The target is a DUF995 domain-containing protein from the Rhizobium/Agrobacterium group, possibly just one domain of it. Its site spans several strands, their neighbouring loops and a helix, and the binder is a 125-residue nanobody.

Target sequence: MFKHSTFAPLIAVALFCLPAGAQAESFKSLTGQGYAVGPLAKNKAGIWGWTFMKSGTRYFCEMKVGVAYSGKEGMIGFTSSGRTISIDRGTYEANIGGPDASLPQYEDLKAGRLRASDVGSCRKQA

Starting nanobody: QVQLVESGGGSVQAGGSLRLSCAASGYDDDDVRFGWFRQAPGKEREGVAALAAADGNTYYADSVKGRFTVSLDNAKNTVYLQMNSLKPEDTALYYCAATELRYVGPYNLRGYLYWGQGTQVTVSA

A model of the two together, with the target as the first chain:
């Protein structure tokens, strides 16, 4: 009994419903497809992020981290122009009322050991 | 390394005006945003106004729009808050703050790295 031929029209309809854009290239989607994450780097536009790679296909995913812990006692900030700055951890934590468990470790960011919250838009590279 | 010193606070009757000053040093023009925050007795600190030095964009809380103006004098490295049509509800300790971090909203206290000591504004009925 042949049942799969009746789904061809539905595939065409689904294509009309799919949005073009960055949402199809999310961190969760790329990691779910088995893309490997490279080290933290700036792209040609000076934006921090990571190259995600699978079998010759590459995406660049922008970092959306403003502040990260660094080691046991340090903190790193990322500025609007793409500089890194050292932040005094004691002063920062006093200002916000204590440690912030939601912040990543800078060492993890550098190595591409990421959480979905660390990653912004992903775009395919030519 | 950014340092901020406020001045210009004082007492004024309702309907009056004051101009607060914030002398600033040690910042990078491409990254810095300045914010004015205030804290009334028994209340949490809240954002009032903010200015991005790179493009001159300004932001105001709804409660002060049309009455307060934030500005930056680049030659003097001084941020101003002009406060007109003052109300008793504007009575608070006013703080100048700054950040260079990306992804900090104009009123997000957690992202402002540098703070002045505050200057008191008291508005009598």
């Amino acid at each position: 009994m042949f049942k799969h031929s009746t789904f061809a029209p539905l595939i065409a309809v689904a294509l009309f419903c799919l949005p073009a854009g960055a949402q199809a290239e999310s961190f969760k989607s790329l990691t779910g497809q088995g893309y490997a994450v490279g080290p933290l780097a700036k792209n040609k536009a000076g934006i921090w992020g990571w190259t995600f790679m699978k079998s010759g296909t590459r995406y660049f995913c922008e970092m959306k981290v403003g502040v990260a812990y660094s080691g046991k006692e340090g903190m790193i900030g990322f500025t609007s122009s793409g500089r890194t700055i050292s932040i005094d951890r004691g002063t920062y934590e006093a200002n916000i009322g204590g440690p912030d468990a939601s912040l990543p470790q800078y060492e993890d960011l550098k190595a591409g050991r990421l959480r979905a919250s660390d990653v912004g838009s992903c775009r395919k590279q030519a | 390394q950014v340092q901020l010193v406020e001045s210009g606070g004082g007492s004024v009757q309702a309907g009056g005006s004051l101009r607060l000053s914030c002398a600033a040093s040690g910042y990078d023009d491409d990254d810095v945003r300045f914010g004015w925050f205030r804290q009334a007795p028994g209340k949490e600190r809240e954002g009032v106004a903010a200015l991005a030095a790179a493009d001159g964009n300004t932001y105001y809380a709804d409660s002060v729009k049309g009455r307060f103006t934030v500005s930056l004098d680049n030659a003097k490295n001084t941020v101003y808050l002009q406060m007109n049509s003052l109300k008793p509800e504007d009575t608070a300790l006013y703080y100048c703050a700054a950040t260079e971090l990306r992804y900090v909203g104009p009123y997000n206290l957690r992202g402002y790295l540098y703070w002045g000591q505050g200057t008191q504004v008291t508005v009598s009925a």

On the target, M63, V67, G77, F78, T79, R83 and I85 lie in strands; K64, V65, G66, S80, S81, I87 and D100 in loops; and Y92, N95 and I96 in the helix. Numbering runs sequentially along each chain, following no antibody scheme. Every structure and outcome here is a computational prediction, not a measurement. Each round makes replacements in the parent, the best design so far.

What does Y103F do in CDR3, where the tyrosine rests against target K64 and V65 and hydrogen-bonds to the M63 backbone? It brings a predicted gain and becomes the parent. Phenylalanine keeps the packing without the hydrogen bond, suggesting that the ring matters more than its hydroxyl.

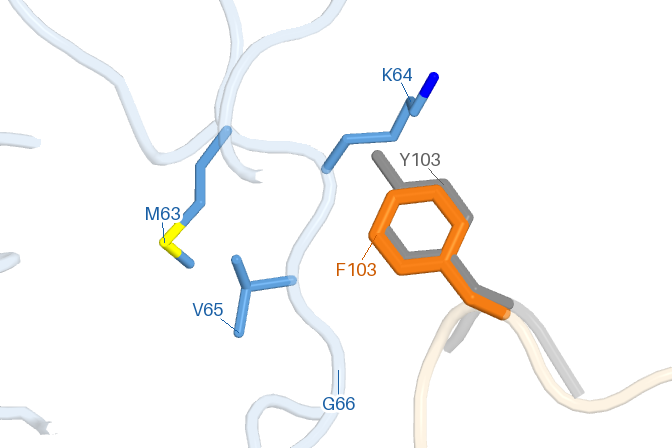
Y103F beside target M63, K64 and V65, with the old side chain gray, the new one orange and target residues blue. Dashes in these pictures mark polar contacts in a single prediction; the text follows the consensus of the predictions, so the two can differ.

CDR3's L101 nestles against target V67, G77 and I87, so how does L101F fare? It ranks far lower than the parent. The ring keeps those partners and adds target I85, but may be too bulky or rigid to sit comfortably in this hydrophobic patch.

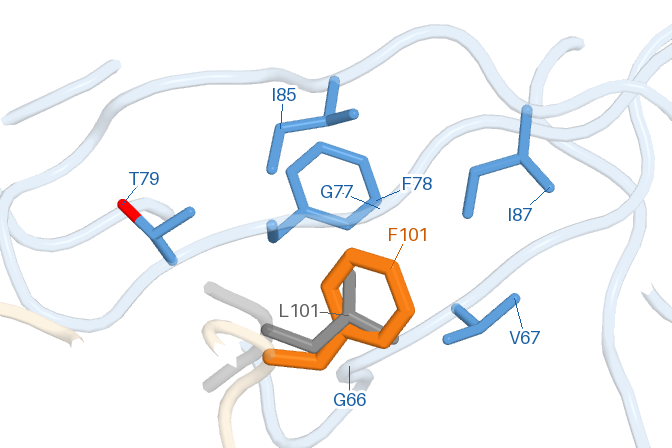
L101F among target V67, G77, I85 and I87.

What about L101D+Y112T, which replaces that leucine and a CDR3 tyrosine that only grazes target N95? The predicted loss is large. The variant cannot be placed reliably on the target, so its contacts are unknown. Burying a charge among hydrophobic side chains is a plausible cause, though Y112T may contribute.

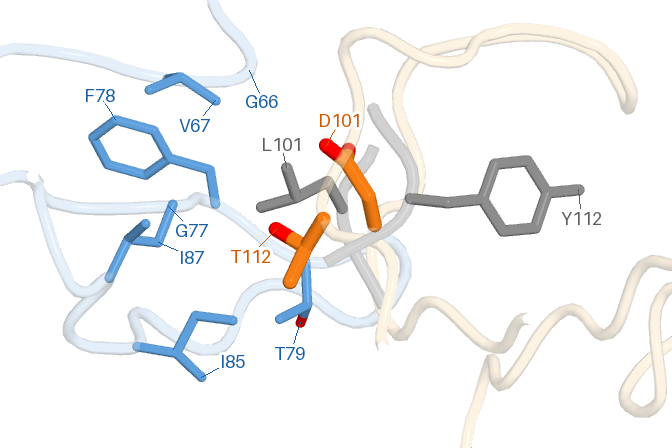
L101D+Y112T laid onto the parent's pose, near target V67, G77 and I87.

In CDR1, D31 hydrogen-bonds to target T79, S80 and S81 and forms a salt bridge with R83; what follows from D31T? The variant is expected to be a weaker binder. Threonine merely leans on S81, and binder D28 also loses its hold on R83. New contacts with the target helix apparently do not make up for this polar network.

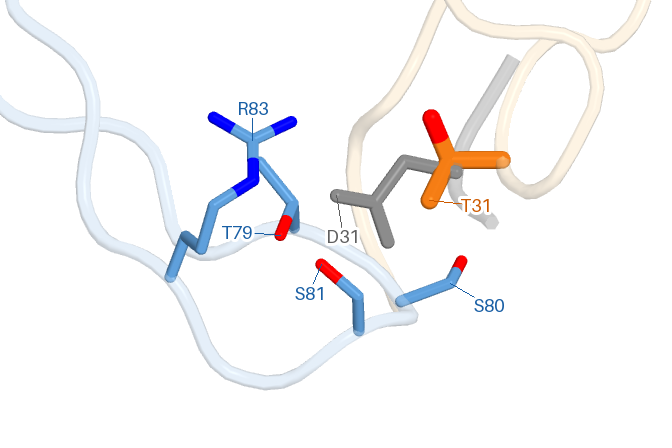
D31T beside target T79, S80, S81 and R83.

How does R33L+R102K compare, given that CDR1's R33 brushes target S80, while CDR3's R102 lies against S80 and pairs its backbone with that of target F78? It scores about level with the parent, which stays. L33 makes no lasting contact, and K102 keeps the arginine's contacts and adds target T79, while binder E100 loses its backbone bond to S80. Neither arginine seems essential.

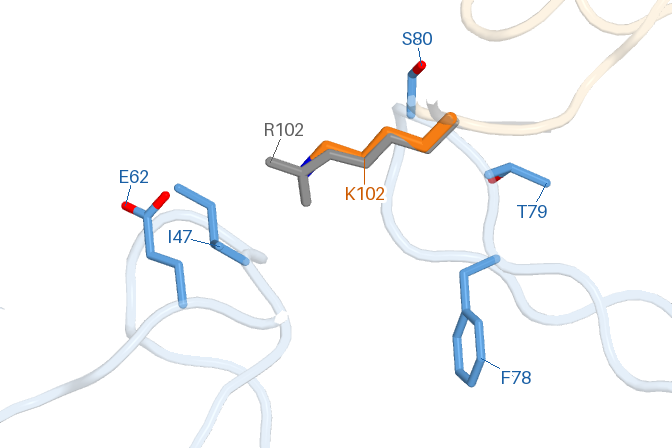
R102K near target F78, T79 and S80.

Where does L101F+F103L land, changing both the leucine on target V67, G77 and I87 and the ring on target K64 and V65? It scores far below the parent. Both positions keep their partners, F101 adds target I85, and binder R102 trades S80 for contacts with target M63, V65 and F78. Since L101F alone already gives a large loss, this round says little about F103L.

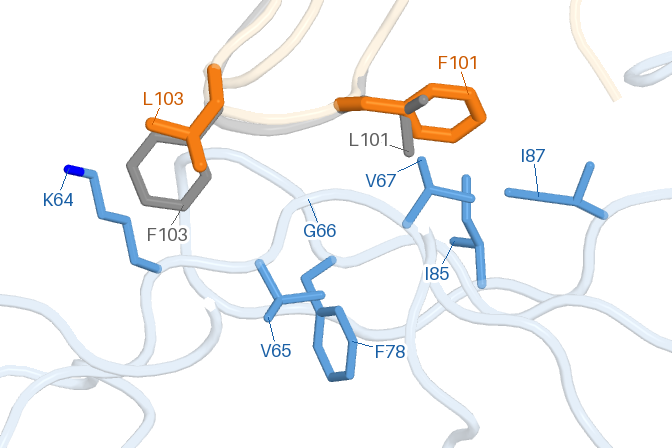
L101F+F103L with target K64, V65, V67, I85 and I87.

CDR3's E100 has a backbone hydrogen bond to target S80 and a salt bridge to target R83, so what does E100R bring? The result is a predicted loss. The backbone bond survives, but a positive charge now sits near R83, and repulsion is the likely cost. Binder D28 also stops packing against R83, and binder D31 loses its bond to the S80 backbone.

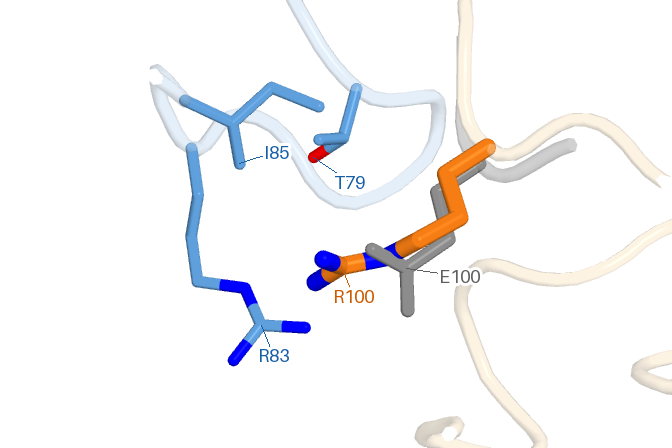
E100R near target T79, R83 and I85.

What happens with D28T+F103G, when CDR1's D28 lies against target R83 in a salt bridge and F103 covers target K64 and V65? The pair ranks lower. Threonine hardly reaches R83, glycine has no steady contact, and binder R102 again shifts from target S80 toward M63, V65 and F78. Either the lost charge pair or the lost ring could be responsible.

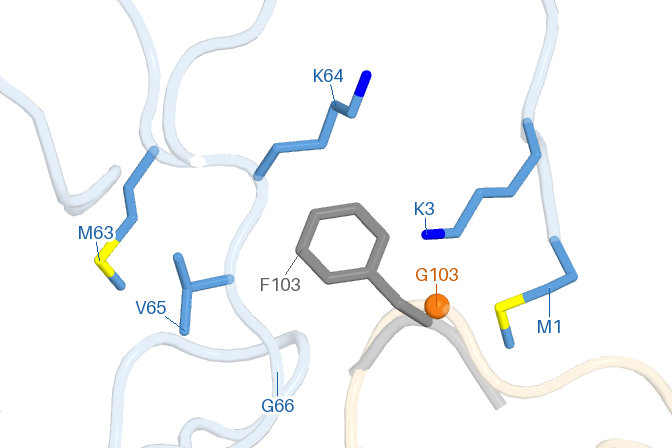
F103G beside target M63, K64 and V65.

How does L101Y perform in the leucine's place against target V67, G77 and I87? It is expected to be a much weaker binder. Tyrosine retains these contacts and reaches target G66 as well. As with phenylalanine, touching more residues does not help, which suggests that an aromatic ring is the wrong shape for this spot.

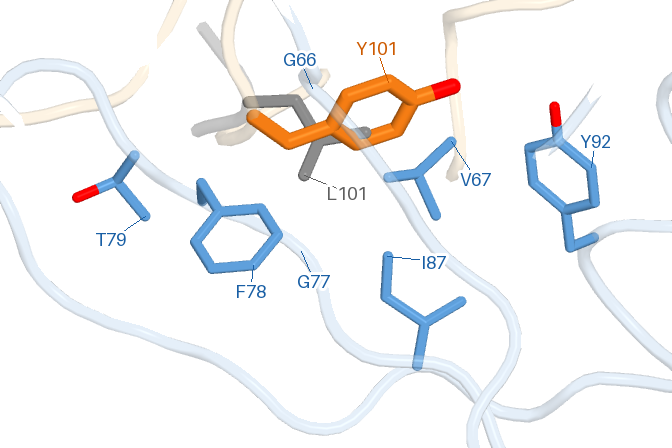
L101Y among target G66, V67, G77 and I87.

What comes of D31M+Y112V, which replaces the aspartate bonded to target T79, S80, S81 and R83, and the tyrosine skimming target N95? This round ranks far lower. Methionine finds no stable partner and valine only brushes target Y92, while the binder's contacts along the helix rearrange. Losing the aspartate's network probably matters, as D31T suggests, but Y112V's share is unknown.

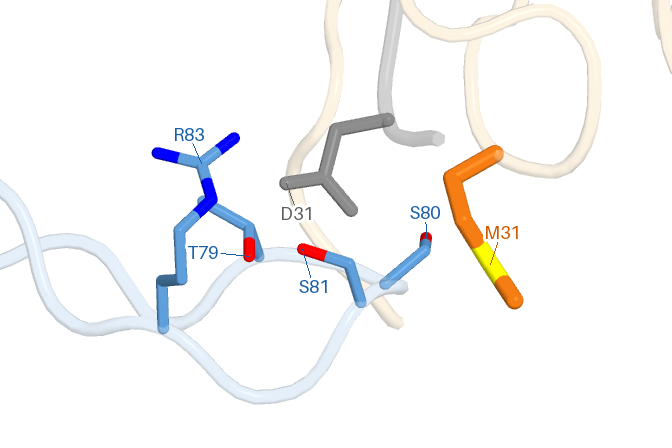
D31M near target T79, S80, S81 and R83.

With R102 bonded to the target F78 backbone and touching S80, and F103 resting on target K64 and V65, how does R102P+F103A turn out? It gives a large predicted loss. Proline sits against target T79 and S80 but, lacking an amide hydrogen, makes no bond to F78, and alanine has no consistent contact. Both changes plausibly cost something.

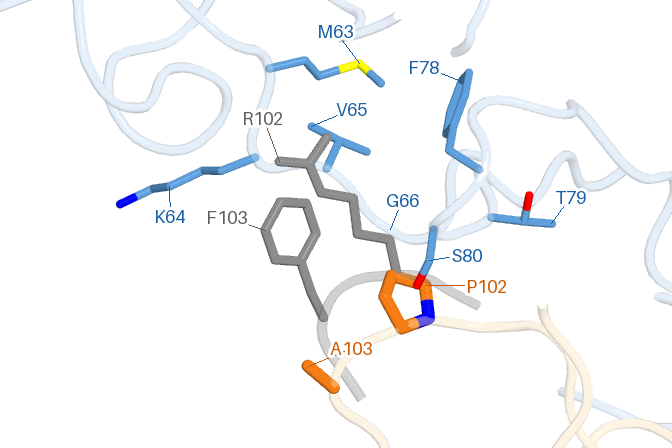
R102P+F103A with target K64, V65, F78, T79 and S80.

And F103V alone, replacing the ring that lies on target K64 and V65? It scores far below the parent. Valine touches target G66 instead, while binder R102 picks up target M63 and F78. The loop appears to favor a ring, although the contacts do not explain why valine fares worse than the earlier pair containing glycine.

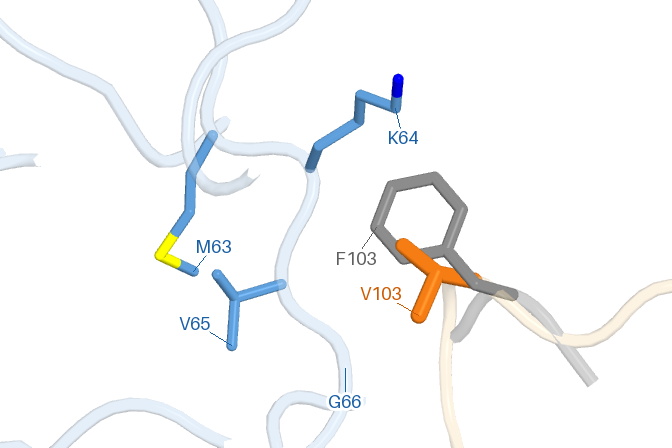
F103V beside target K64, V65 and G66.

What is the effect of E100H+L101V, which changes the glutamate paired with target R83 and the leucine on target V67, G77 and I87? A weaker binder is predicted. Histidine keeps the backbone bond to target S80 and meets T79 and I85, but forms no salt bridge. Valine gains target G66 and F78 while losing I87, so it may be too short, though the two replacements cannot be judged separately.

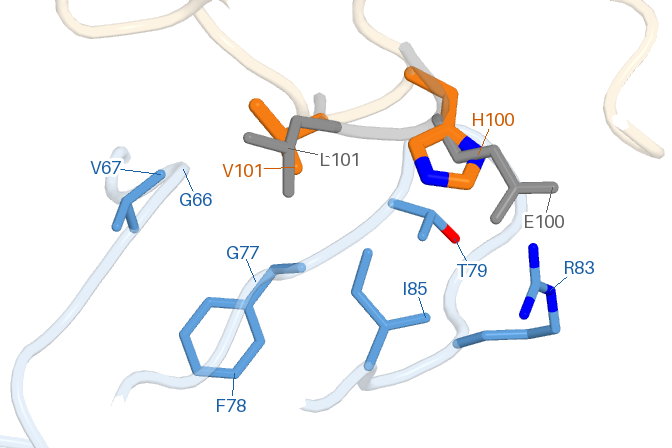
E100H+L101V among target V67, G77, T79, R83 and I85.

How does D28T+R102L rank, where D28 pairs with target R83 and R102 contacts target F78 and S80? It ranks lower than the parent. Leucine preserves the backbone bond and lies along F78, T79 and S80, whereas threonine scarcely meets R83, and binder E100 loses its bond to S80. Both rounds containing D28T lose ground, which points to the salt bridge without isolating it.

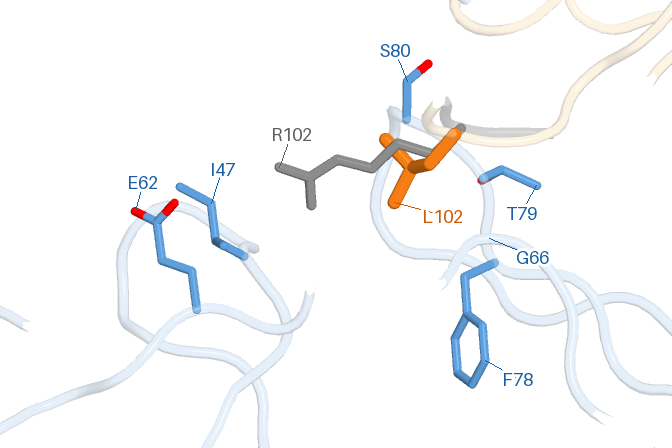
R102L near target F78, T79 and S80.

What does E100N+R102A do, replacing the glutamate that engages target S80 and R83 and the arginine that engages target F78 and S80? It scores above the parent and takes its place. Asparagine gives up the salt bridge but settles against target T79 and adds hydrogen bonding to S80 through its backbone, while alanine keeps the arginine's contacts. Elsewhere in the binder, D29 now pairs with R83, D31 moves from T79 to S80, and L109 reaches target I96. A closer fit around S80 may explain the gain, which belongs to the two replacements together.

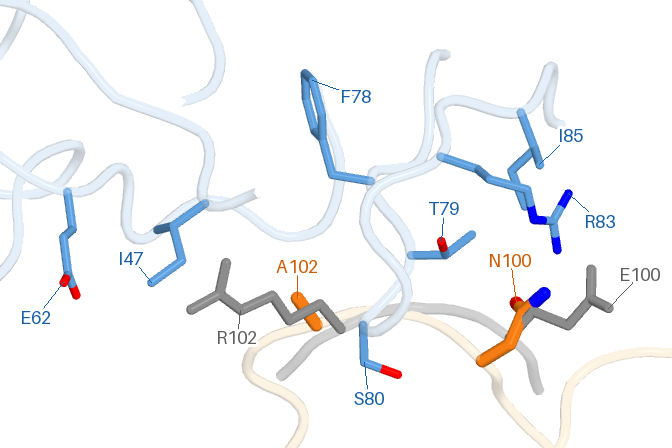
E100N+R102A with target F78, T79, S80 and R83.

In this parent L101 touches target V67 and G77, so what does L101M yield? It yields a predicted loss, and leucine stays. Methionine keeps both partners and extends to target T79 and I85. The contacts alone do not explain the drop, but a long, flexible side chain may fit less snugly than leucine.

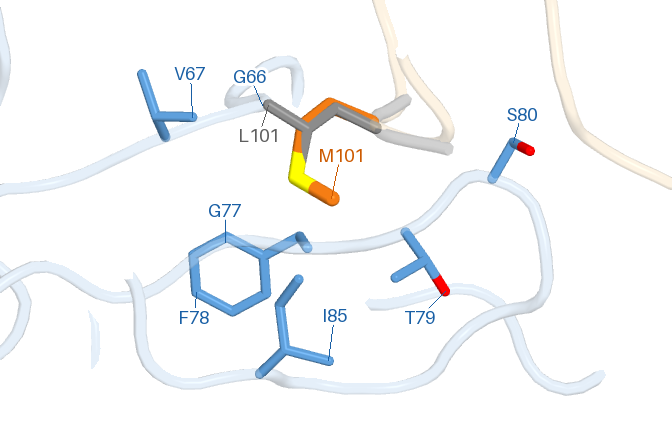
L101M among target V67, G77, T79 and I85.

The best design overall is Y103F+E100N+R102A, which ranks far higher than the starting nanobody and has a confidently predicted interface.

Final nanobody: QVQLVESGGGSVQAGGSLRLSCAASGYDDDDVRFGWFRQAPGKEREGVAALAAADGNTYYADSVKGRFTVSLDNAKNTVYLQMNSLKPEDTALYYCAATNLAFVGPYNLRGYLYWGQGTQVTVSA

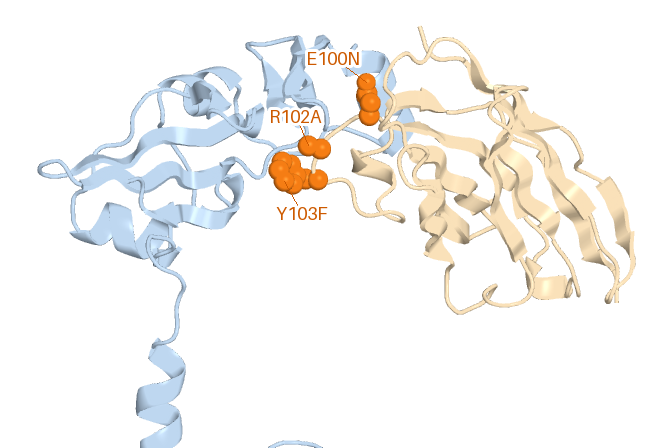
The final complex, with the target pale blue, the binder pale orange and the side chains of Y103F+E100N+R102A as orange spheres.

The predictions favor a binder whose CDR3 follows the target's F78 to S80 stretch through backbone hydrogen bonds at positions 100 and 102. Asparagine and alanine are the best pair tried there, and neither position needs a charge. Between them, leucine at 101 suits the patch at target V67 and G77 better than any alternative tried, while phenylalanine at 103 is preferred against target M63, K64 and V65.

In CDR1, the predictions favor aspartates: D28 and D29 pair with target R83, and D31 hydrogen-bonds to target S80 and S81. Binder L109, R110, L113 and W115 cover the target helix, with R110 also pairing with target D100, though no round tests these positions.

The changes to avoid, by these predictions, are aromatic rings or methionine at 101, arginine at 100, valine at 103 and loss of the aspartate at 31. Aspartate at 101, proline at 102, very small residues at 103 and threonine at 28 also look unfavorable, but each is seen only alongside another replacement.